The target is a lipoprotein from Alphaproteobacteria, possibly a single domain of it.

Target sequence: MNNIVKFPVVLLFVLTGCTETSPEQLKEIYSVSRLSNGSYSAMIEVRENHASQQDKFSQSAFNEICGGPAAITSRTVSAPFNKQTTYTQRTWNPAVGQLVQTASFPVNTPHVRMTYGFECS

Starting nanobody (VHH), numbered sequentially along the chain rather than by an antibody scheme: QVQLVESGGGLVQAGGSLRLSCAASGNIDDIIVMGWYRQTPGSQRELVATIRSEESLDAGNTNYVDSVKGRFTISGDNAKNTVYLQMSSLKPEDTAVYYCNLIKLSPFGDDLIDYWGQGTQVTVSS

Predicted structure:
């Protein structure tokens, strides 16, 4: 009876450090842009309570994007903002023989925007 | 994984009271909402009462289905990872299996995970 709302497989692998995520996918996840001086700008929105842990995963992602060591040259964290979604709970309804909405819950989860500068070696 | 264990059900006369408990164990970080639902044979589970975590959500902490307002009270004990349903002025219509539910954020992104207990029977006799 345990239910899991699934994320795309690509995002899960990035968060766990799985090697199946390509540099092109990582550039999209981090919204990577190349700057005029040849360095890179990256941005990701994460839950506020995960921000202190994010740098390890970001370093690994930037190394993959570079195809070698990356140097993080700057890091900023935004003020918190709420990301609002709705969770729709469904349970089995034997009268109609299918899952039917039982309840709906608003979900507000604090997030921050993390912005990085990095350079490839 | 999360495990939910309900207790406190039983047989009671109309007008009586019962207190249900639901103890949560396992990976219970980032709880969004816990609640009590009830079900009679051949029907869908219905929501009875919910309590929302204050750590991640707004100040509107409890909600009840209209038929139990003023008679049932949901409460929590964060130190014990336990929620309670105090049921008073019980009616035969309250007879059902009562299920504990827990909804939490996954450790990854914004996914939500929904867990259920195995249920406890409440029977209200005339």
């Amino acid at each position: 009876m345990n239910n899991i709302v699934k994320f795309p497989v690509v995002l899960l692998f990035v968060l766990t450090g799985c090697t199946e995520t390509s540099p092109e996918q990582l550039k999209e996840i981090y919204s990577v842009s190349r700057l005029s001086n040849g360095s890179y700008s990256a941005m990701i929105e994460v839950r506020e309570n995960h921000a202190s842990q994010q740098d390890k995963f970001s370093q690994s992602a930037f190394n993959e994007i570079c195809g070698g060591p990356a140097a993080i040259t700057s890091r900023t964290v935004s003020a918190p903002f709420n990301k609002q979604t709705t969770y729709t709970q469904r349970t089995w309804n034997p009268a109609v023989g299918q899952l039917v909405q039982t309840a709906s819950f608003p979900v507000n989860t604090p997030h921050v925007r993390m912005t990085y500068g990095f350079e490839c070696s | 994984q999360v495990q939910l264990v309900e207790s406190g059900g039983g047989l009671v006369q109309a007008g009586g009271s019962l207190r249900l408990s639901c103890a949560a164990s396992g990976n219970i970080d980032d709880i969004i909402v816990m609640g009590w639902y009830r079900q009679t044979p051949g029907s869908q589970r219905e929501l009875v009462a919910t309590i929302r975590s204050e750590e991640s959500l707004d100040a509107g902490n409890t909600n009840y289905v209209d038929s139990v307002k003023g008679r049932f009270t949901i409460s929590g004990d964060n130190a014990k990872n336990t929620v309670y349903l105090q049921m008073s002025s019980l009616k035969p219509e309250d007879t059902a299996v009562y299920y504990c539910n827990l909804i939490k954020l996954s450790p990854f992104g914004d996914d939500l995970i929904d867990y259920w207990g195995q249920g406890t029977q409440v029977t209200v006799s005339s």

Every structure here is computed, and every statement about binding comes from a predicted interface score rather than a measurement.

How does Leu105→Glu, in the binder's CDR3, compare with the starting design, which serves as the first reference? It ranks lower. Leu105 packs against target Arg47, and although glutamate could in principle pair with that arginine, the candidate has no reliable pose. Nonpolar packing may matter more here than an opposite charge.

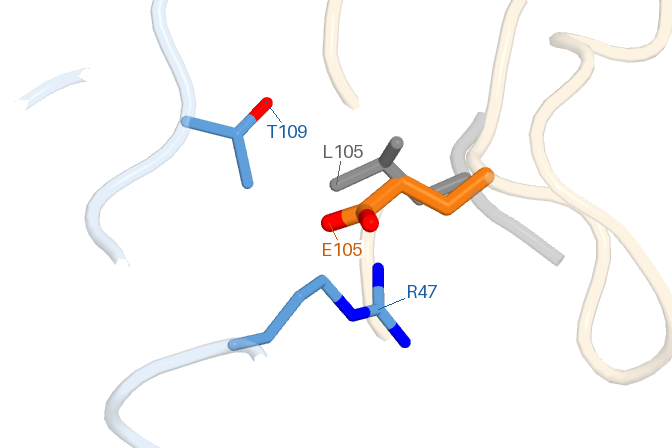
Leu105→Glu overlaid on the reference pose near target Arg47 and Thr109, with the old side chain gray, the new one orange and target residues blue. Throughout, dashed lines are the polar contacts of just the one model drawn; a bond that most other predictions lack is treated as absent in the text.

What does Phe108→Tyr do in the same loop? It brings a large predicted loss. Binder Phe108 rests on target Leu15, whereas the tyrosine candidate cannot be placed with confidence. One possible reason is that the added hydroxyl finds no partner in these greasy surroundings.

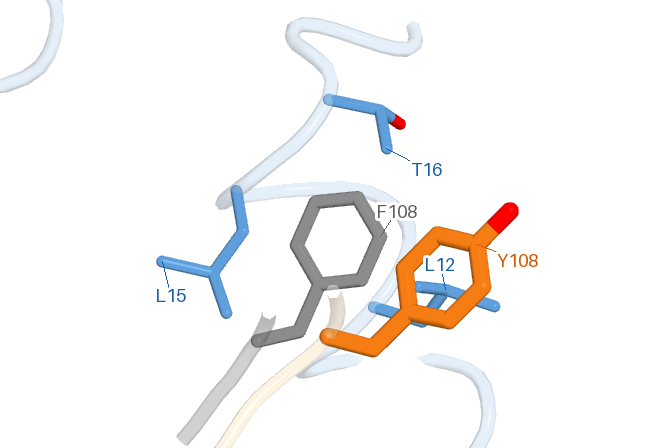
Phe108→Tyr overlaid on the reference pose beside target Leu12, Leu15 and Thr16.

How does Asp111→Glu fare in CDR3? It underperforms in silico. Binder Asp111 packs on target Lys6 and Phe7 and hydrogen-bonds to the Phe7 backbone, while glutamate makes no lasting contact. The pose shifts: binder Pro107 gains a backbone hydrogen bond to target His50, but binder Val33, Phe108 and Asp110 lose their contacts with target Phe105, Leu15 and Lys83, respectively. The charge is the same, so the extra length is the likely difficulty.

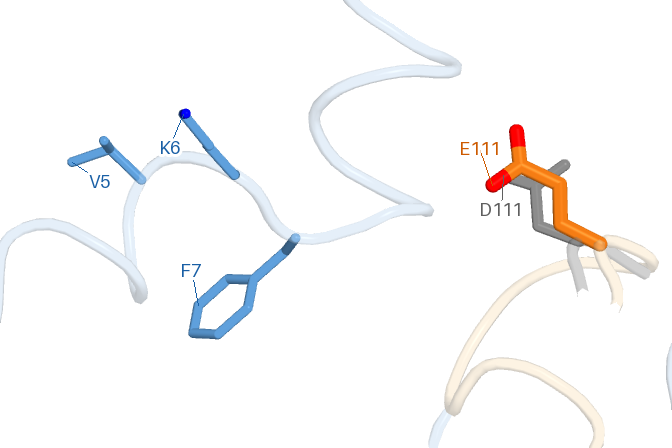
Asp111→Glu with target Val5, Lys6 and Phe7.

What follows from Leu105→Pro on its own? The candidate is far inferior by the score. In place of the leucine's packing on target Arg47, there is no dependable pose at all. Proline restricts the backbone and removes an amide hydrogen, which this version of CDR3 may be unable to accommodate.

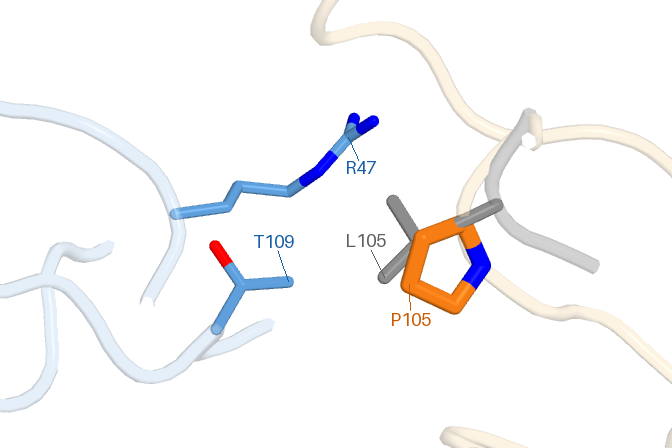
Leu105→Pro near target Arg47 and Thr109.

Where does Asp30→Ser/Arg52→Asp/Leu57→Glu/Tyr115→Phe, spanning all three CDRs, rank? It ranks much lower, and its pose is uncertain. In the reference, binder Asp30 forms a salt bridge with target Arg47, and binder Arg52 packs on target Pro106 and hydrogen-bonds to its backbone. Binder Leu57 and Tyr115 have little or no contact. Serine lacks the charge for the bridge and aspartate lacks arginine's donor groups, making those two changes plausible suspects, though neither is isolated.

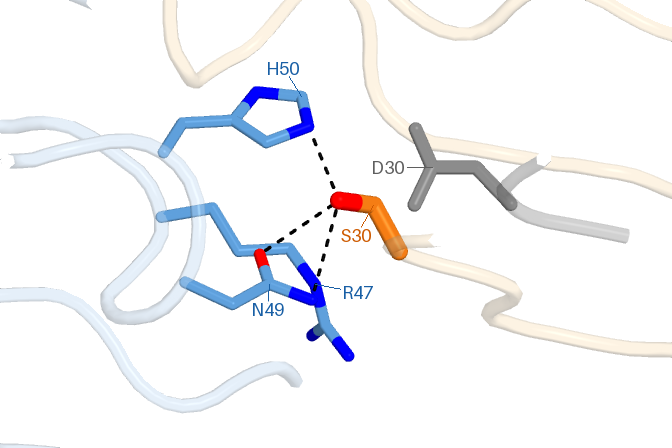
Asp30→Ser with target Arg47, Asn49 and His50.

What is the effect of Ile103→Val in CDR3? It is expected to reduce affinity. Binder Ile103 packs against both Tyr87 and Phe105 of the target. Valine, one carbon smaller, touches only Tyr87, and the binder adopts a different pose. Reaching the Phe105 ring may help to seat the nanobody.

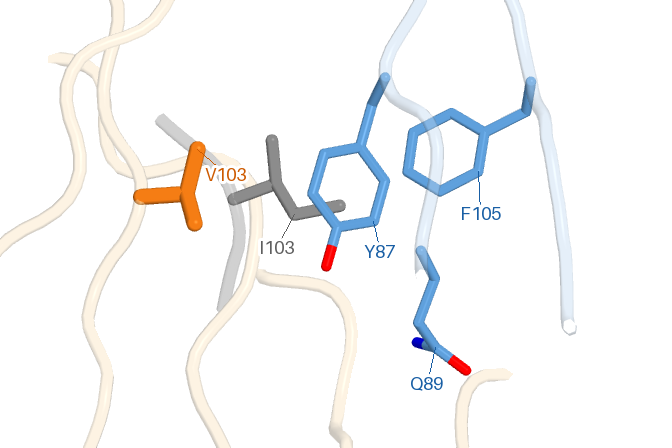
Ile103→Val with target Tyr87, Gln89 and Phe105.

How does Asp30→Asn/Arg52→Trp/Ser56→Thr/Ile103→Tyr perform? It is a predicted loss, with no trustworthy pose. The changes replace the binder's partners for target Arg47 (Asp30), Pro106 (Arg52), and Tyr87 and Phe105 (Ile103), while binder Ser56 has no stable contact to lose. The missing charges or the two bulky new rings could be responsible, but their effects cannot be separated.

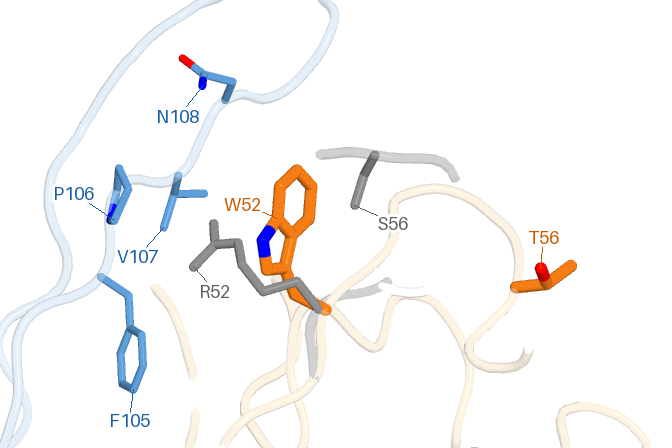
Arg52→Trp/Ser56→Thr overlaid on the reference pose beside target Phe105, Pro106, Val107 and Asn108.

What happens with Leu112→Ala in CDR3? It ranks about level with the reference and is not kept. Alanine still packs on target Tyr87, as leucine does, although binder Phe108 loses touch with target Leu15. In this pose, a small nonpolar side chain appears sufficient at binder position 112.

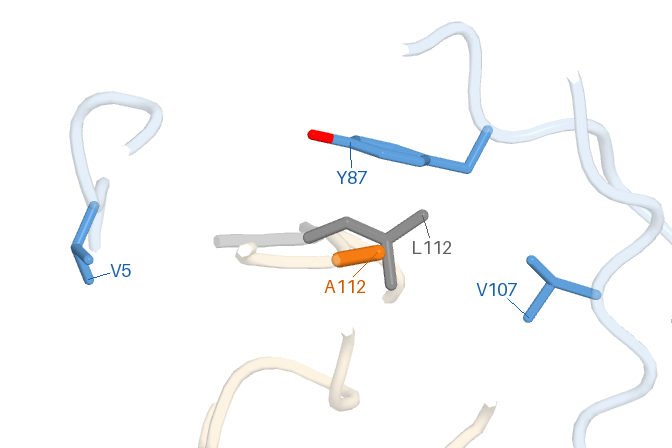
Leu112→Ala with target Val5, Tyr87 and Val107.

What does Gly109→Ile do to the ranking? The candidate is inferior by the score. Binder Gly109, in CDR3, only grazes target Phe7, Leu15 and Arg47, and isoleucine merely brushes Val46, His50 and Gln54 instead. The added bulk buys no firm packing, and a branched residue may prevent a loop shape that glycine allows.

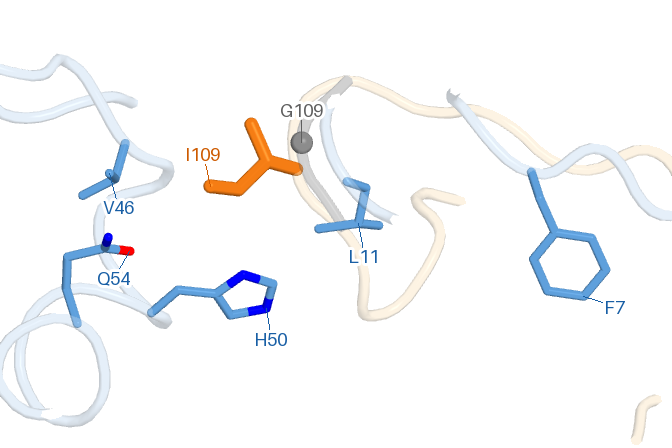
Gly109→Ile with target Phe7, Leu11, Val46, His50 and Gln54.

How does Leu105→Pro/Pro107→Trp/Leu112→Ile/Asp114→Asn, all within CDR3, compare? It outperforms the starting design in silico and becomes the reference, with all four changes carried forward.

The pose shifts. Where binder Pro107 only skimmed target Arg47 and His50, tryptophan packs on the helical residues His50, Gln53, Gln54 and Phe57, and its backbone hydrogen-bonds to Gln54. Binder Pro105 keeps the leucine's contact with Arg47 and adds His50 and Tyr87, while Ile112 touches target Gln89 as well as Tyr87. Binder Asn114 retains the hydrogen bond to Gln89 but gives up the aspartate's contacts with target Asn3 and Tyr87.

Elsewhere, binder Asp30 gains a hydrogen bond to target His50, and binder Ile32 moves from target Val107 to Tyr87. In the framework, Gln44 gains packing on target Thr91 but loses its hydrogen bond to Thr102, and Tyr37 loses its hydrogen bond to Gln89. The broad tryptophan ring is an appealing explanation, but no single change can take the credit. Leu105→Pro alone is a large predicted loss, so its effect evidently depends on its companions.

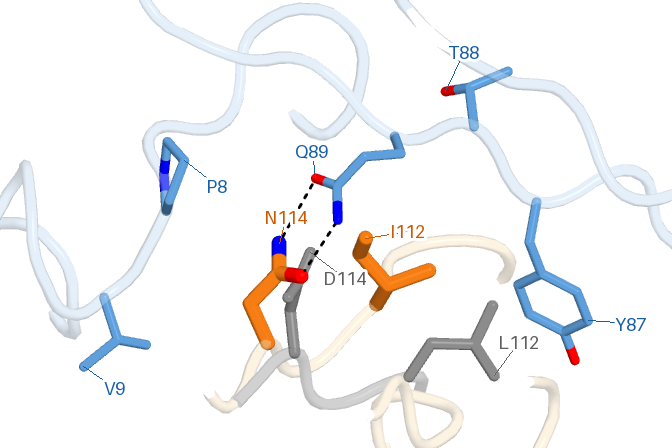
Asp114→Asn/Leu112→Ile with target Tyr87, Thr88 and Gln89, the earlier binder overlaid on the candidate's pose.

What does Asp30→Leu, in CDR1, do to this reference? It is expected to reduce affinity sharply. Binder Asp30 forms a salt bridge with target Arg47 and hydrogen-bonds to Asn49 and His50. Leucine is similar in shape but can do neither, and no convincing pose emerges. This polar patch seems to want a carboxylate, consistent with the losses of the combinations containing serine or asparagine here.

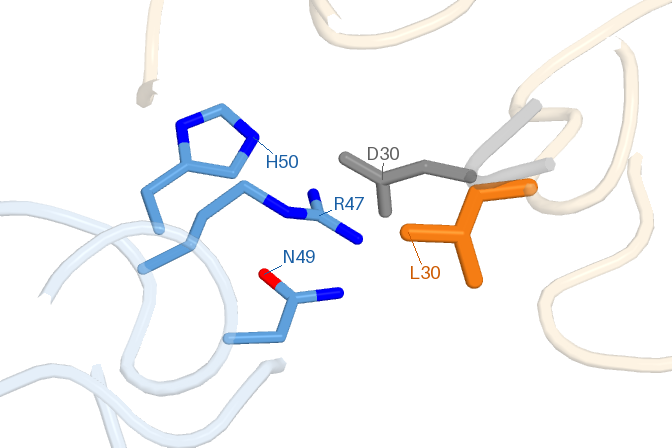
Asp30→Leu overlaid on the reference pose beside target Arg47, Asn49 and His50.

How does Phe108→Tyr fare in the current CDR3? It ranks higher and is carried into the reference. Binder Phe108 now lies against target Ile29, Tyr30 and Phe57 rather than Leu15. Tyrosine packs on Leu26, Tyr30 and Phe57 and adds a hydrogen bond to the Phe57 backbone. The same change is a large predicted loss in the starting design, and the likely difference is that the hydroxyl has an acceptor within reach in this pose.

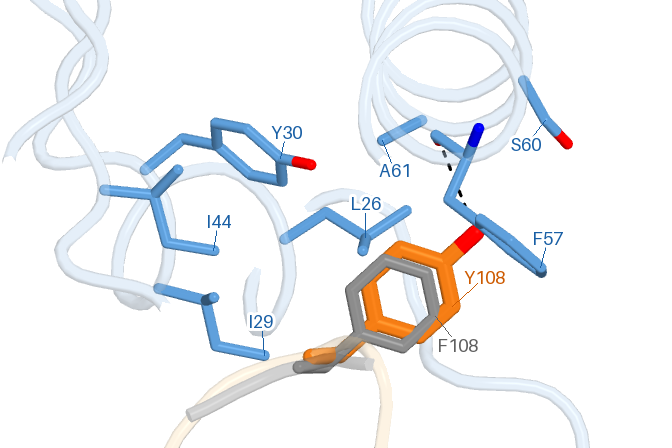
Phe108→Tyr with target Leu26, Ile29, Tyr30 and Phe57.

What comes of Pro105→Gly in CDR3? It underperforms by a wide margin in silico. Binder Pro105 packs against target Arg47, His50 and Tyr87, whereas the glycine candidate settles into no clear pose. Glycine removes the packing surface and loosens the backbone at once, and either could unsettle this version of the loop.

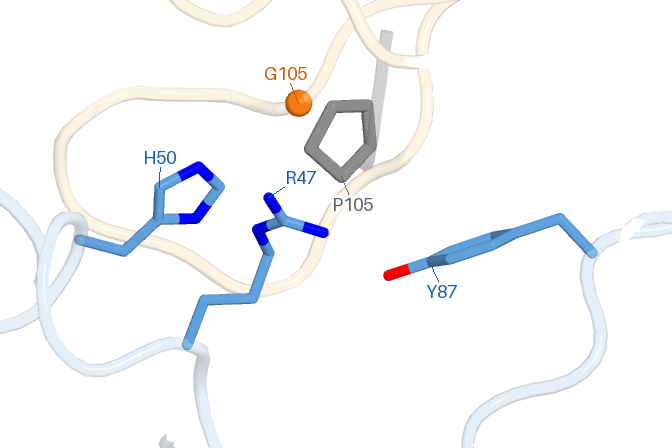
Pro105→Gly overlaid on the reference pose beside target Arg47, His50 and Tyr87.

Where does Asp110→Met, also in CDR3, place the binder? It ranks lower than the reference. Both aspartate and methionine pack on target Thr85, so the contacts leave the loss unexplained, though the change does remove a negative charge.

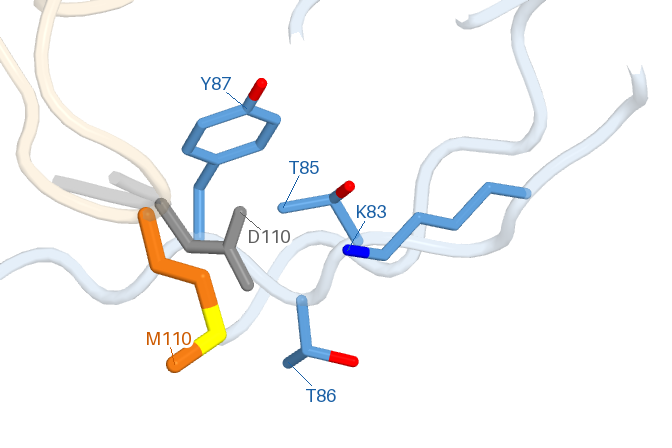
Asp110→Met with target Lys83, Thr85, Thr86 and Tyr87.

How does Asp58→Gln/Tyr108→Arg/Ile112→Met/Asn114→Thr perform? It is a large predicted loss. Binder position 58, in CDR2, has no steady contact either way. Binder Arg108 gives up the tyrosine's contacts with target Leu26, Tyr30 and Phe57, making only a backbone hydrogen bond to target His111. Met112 keeps target Tyr87 but trades Gln89 for Val107, and Thr114 lacks the asparagine's hydrogen bond to Gln89.

As the pose shifts, binder Ile103 moves from target Gln89 to Tyr87 and Trp107 gains a hydrogen bond to Gln54, while Ile32 leaves Tyr87 and Pro105 leaves His50. A charged arginine seems ill suited to the tyrosine's largely hydrophobic site, but the weakened hold on Gln89 could matter too.

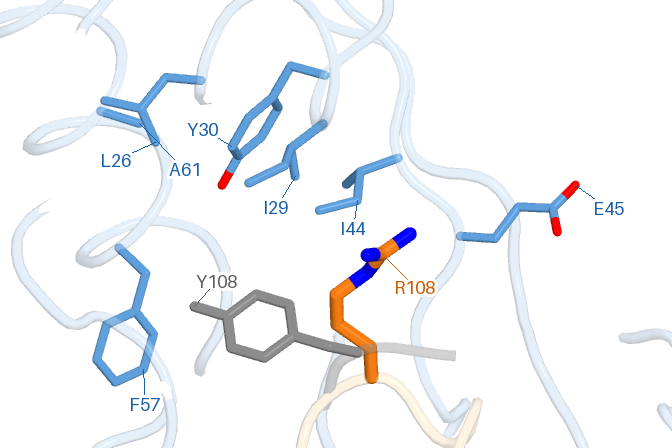
Tyr108→Arg with target Leu26, Ile29, Tyr30 and Phe57.

What is the result of Thr50→Lys in CDR2? The candidate is markedly inferior by the score, and its placement is unreliable. Binder Thr50 packs on target Phe105, as do binder Val33 and Ile103. A long, charged lysine probably crowds the space around that ring and would be costly to bury there.

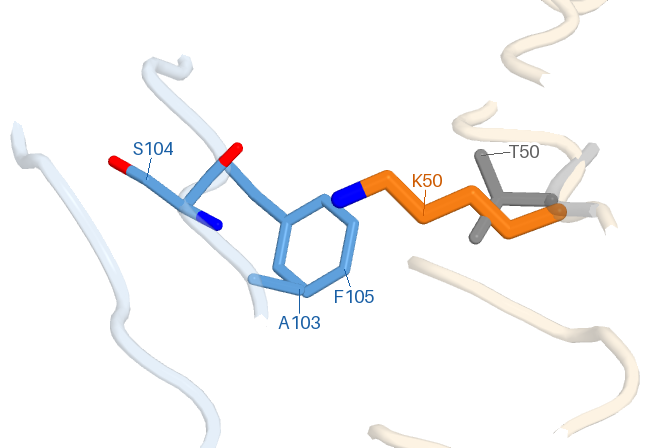
Thr50→Lys overlaid on the reference pose beside target Ala103, Ser104 and Phe105.

How does Ser106→Gly, in CDR3, affect the prediction? It is expected to enhance affinity and joins the reference. Binder Ser106 makes only glancing contact with target His50, whereas glycine hydrogen-bonds to it through the backbone. Binder Asp110 meanwhile stops packing on target Thr85. Glycine's freedom may let the chain between binder Pro105 and Trp107 turn toward the histidine.

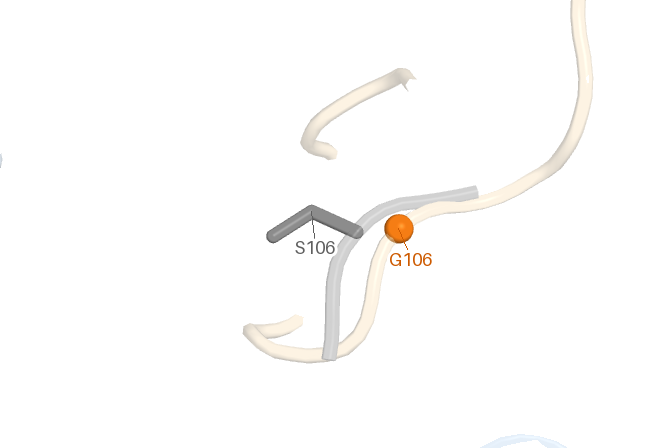
Ser106→Gly, with no target residue near enough to be drawn.

What does Trp107→Gly do at the neighboring position? It ranks far lower. Glycine preserves the backbone hydrogen bond to target Gln54 but loses the tryptophan's packing on His50, Gln53, Gln54 and Phe57. Binder Tyr108 also loses both its packing and its hydrogen bond with Phe57, and binder Pro105 leaves target Tyr87. New packing of binder Asp30 on target Asn49, and of Tyr108 on Ala61, does not compensate. The ring appears both to cover the helix and to hold its neighbors in place.

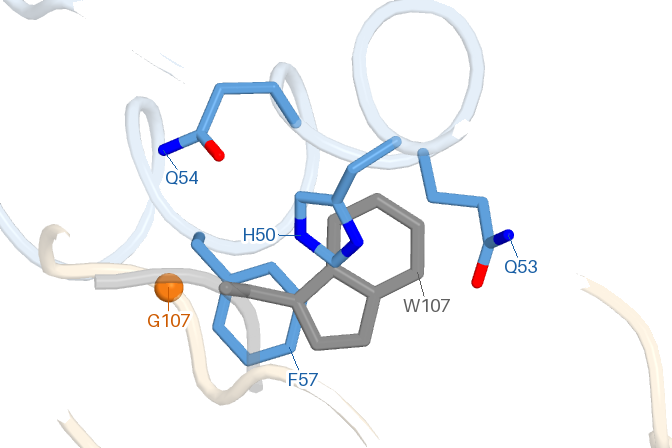
Trp107→Gly with target His50, Gln53, Gln54 and Phe57.

The best design overall carries Leu105→Pro/Ser106→Gly/Pro107→Trp/Phe108→Tyr/Leu112→Ile/Asp114→Asn. It is far superior to the starting design by the score, and its interface is predicted with confidence.

Its sequence is: QVQLVESGGGLVQAGGSLRLSCAASGNIDDIIVMGWYRQTPGSQRELVATIRSEESLDAGNTNYVDSVKGRFTISGDNAKNTVYLQMSSLKPEDTAVYYCNLIKPGWYGDDIINYWGQGTQVTVSS

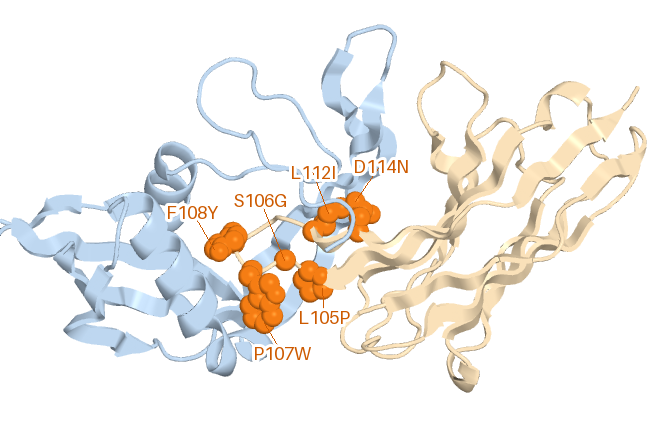
The whole final complex, with the target pale blue, the binder pale orange and the side chains that differ from the start as orange spheres.

On the target's helices, the predictions favor a Pro105, Gly106, Trp107 and Tyr108 stretch in the binder's CDR3. Proline packs among target Arg47, His50 and Tyr87, and glycine offers its backbone to His50. The large ring at binder 107 covers His50, Gln53, Gln54 and Phe57, while the tyrosine packs on Leu26, Ile29, Tyr30 and Phe57 and hydrogen-bonds to the Phe57 backbone. Nearby, an acidic side chain at binder 30 is favored opposite target Arg47.

On the strands, the predictions favor compact, uncharged side chains around target Phe105, namely binder Val33, Thr50 and Ile103. Binder Ile32 and Ile112 rest on target Tyr87, Asn101 and Asn114 hydrogen-bond to Gln89, and Arg52 reaches the backbone of the adjoining target Pro106. Framework residues Tyr37, Gln44, Arg45 and Trp116 line the region around target Gln89, Thr91 and Asn93, although no candidate tests them.

The predictions argue against removing the charge at binder 30, placing lysine at 50, shortening 103, or stripping the side chains from 105 and 107. Isoleucine at 109 and glutamate at 105 or 111 are disfavored in the starting loop, as is methionine at 110 in the remodeled one. Pro105 and Tyr108 are favored only within that remodeled CDR3, so each is best judged together with its neighbors and the pose they produce.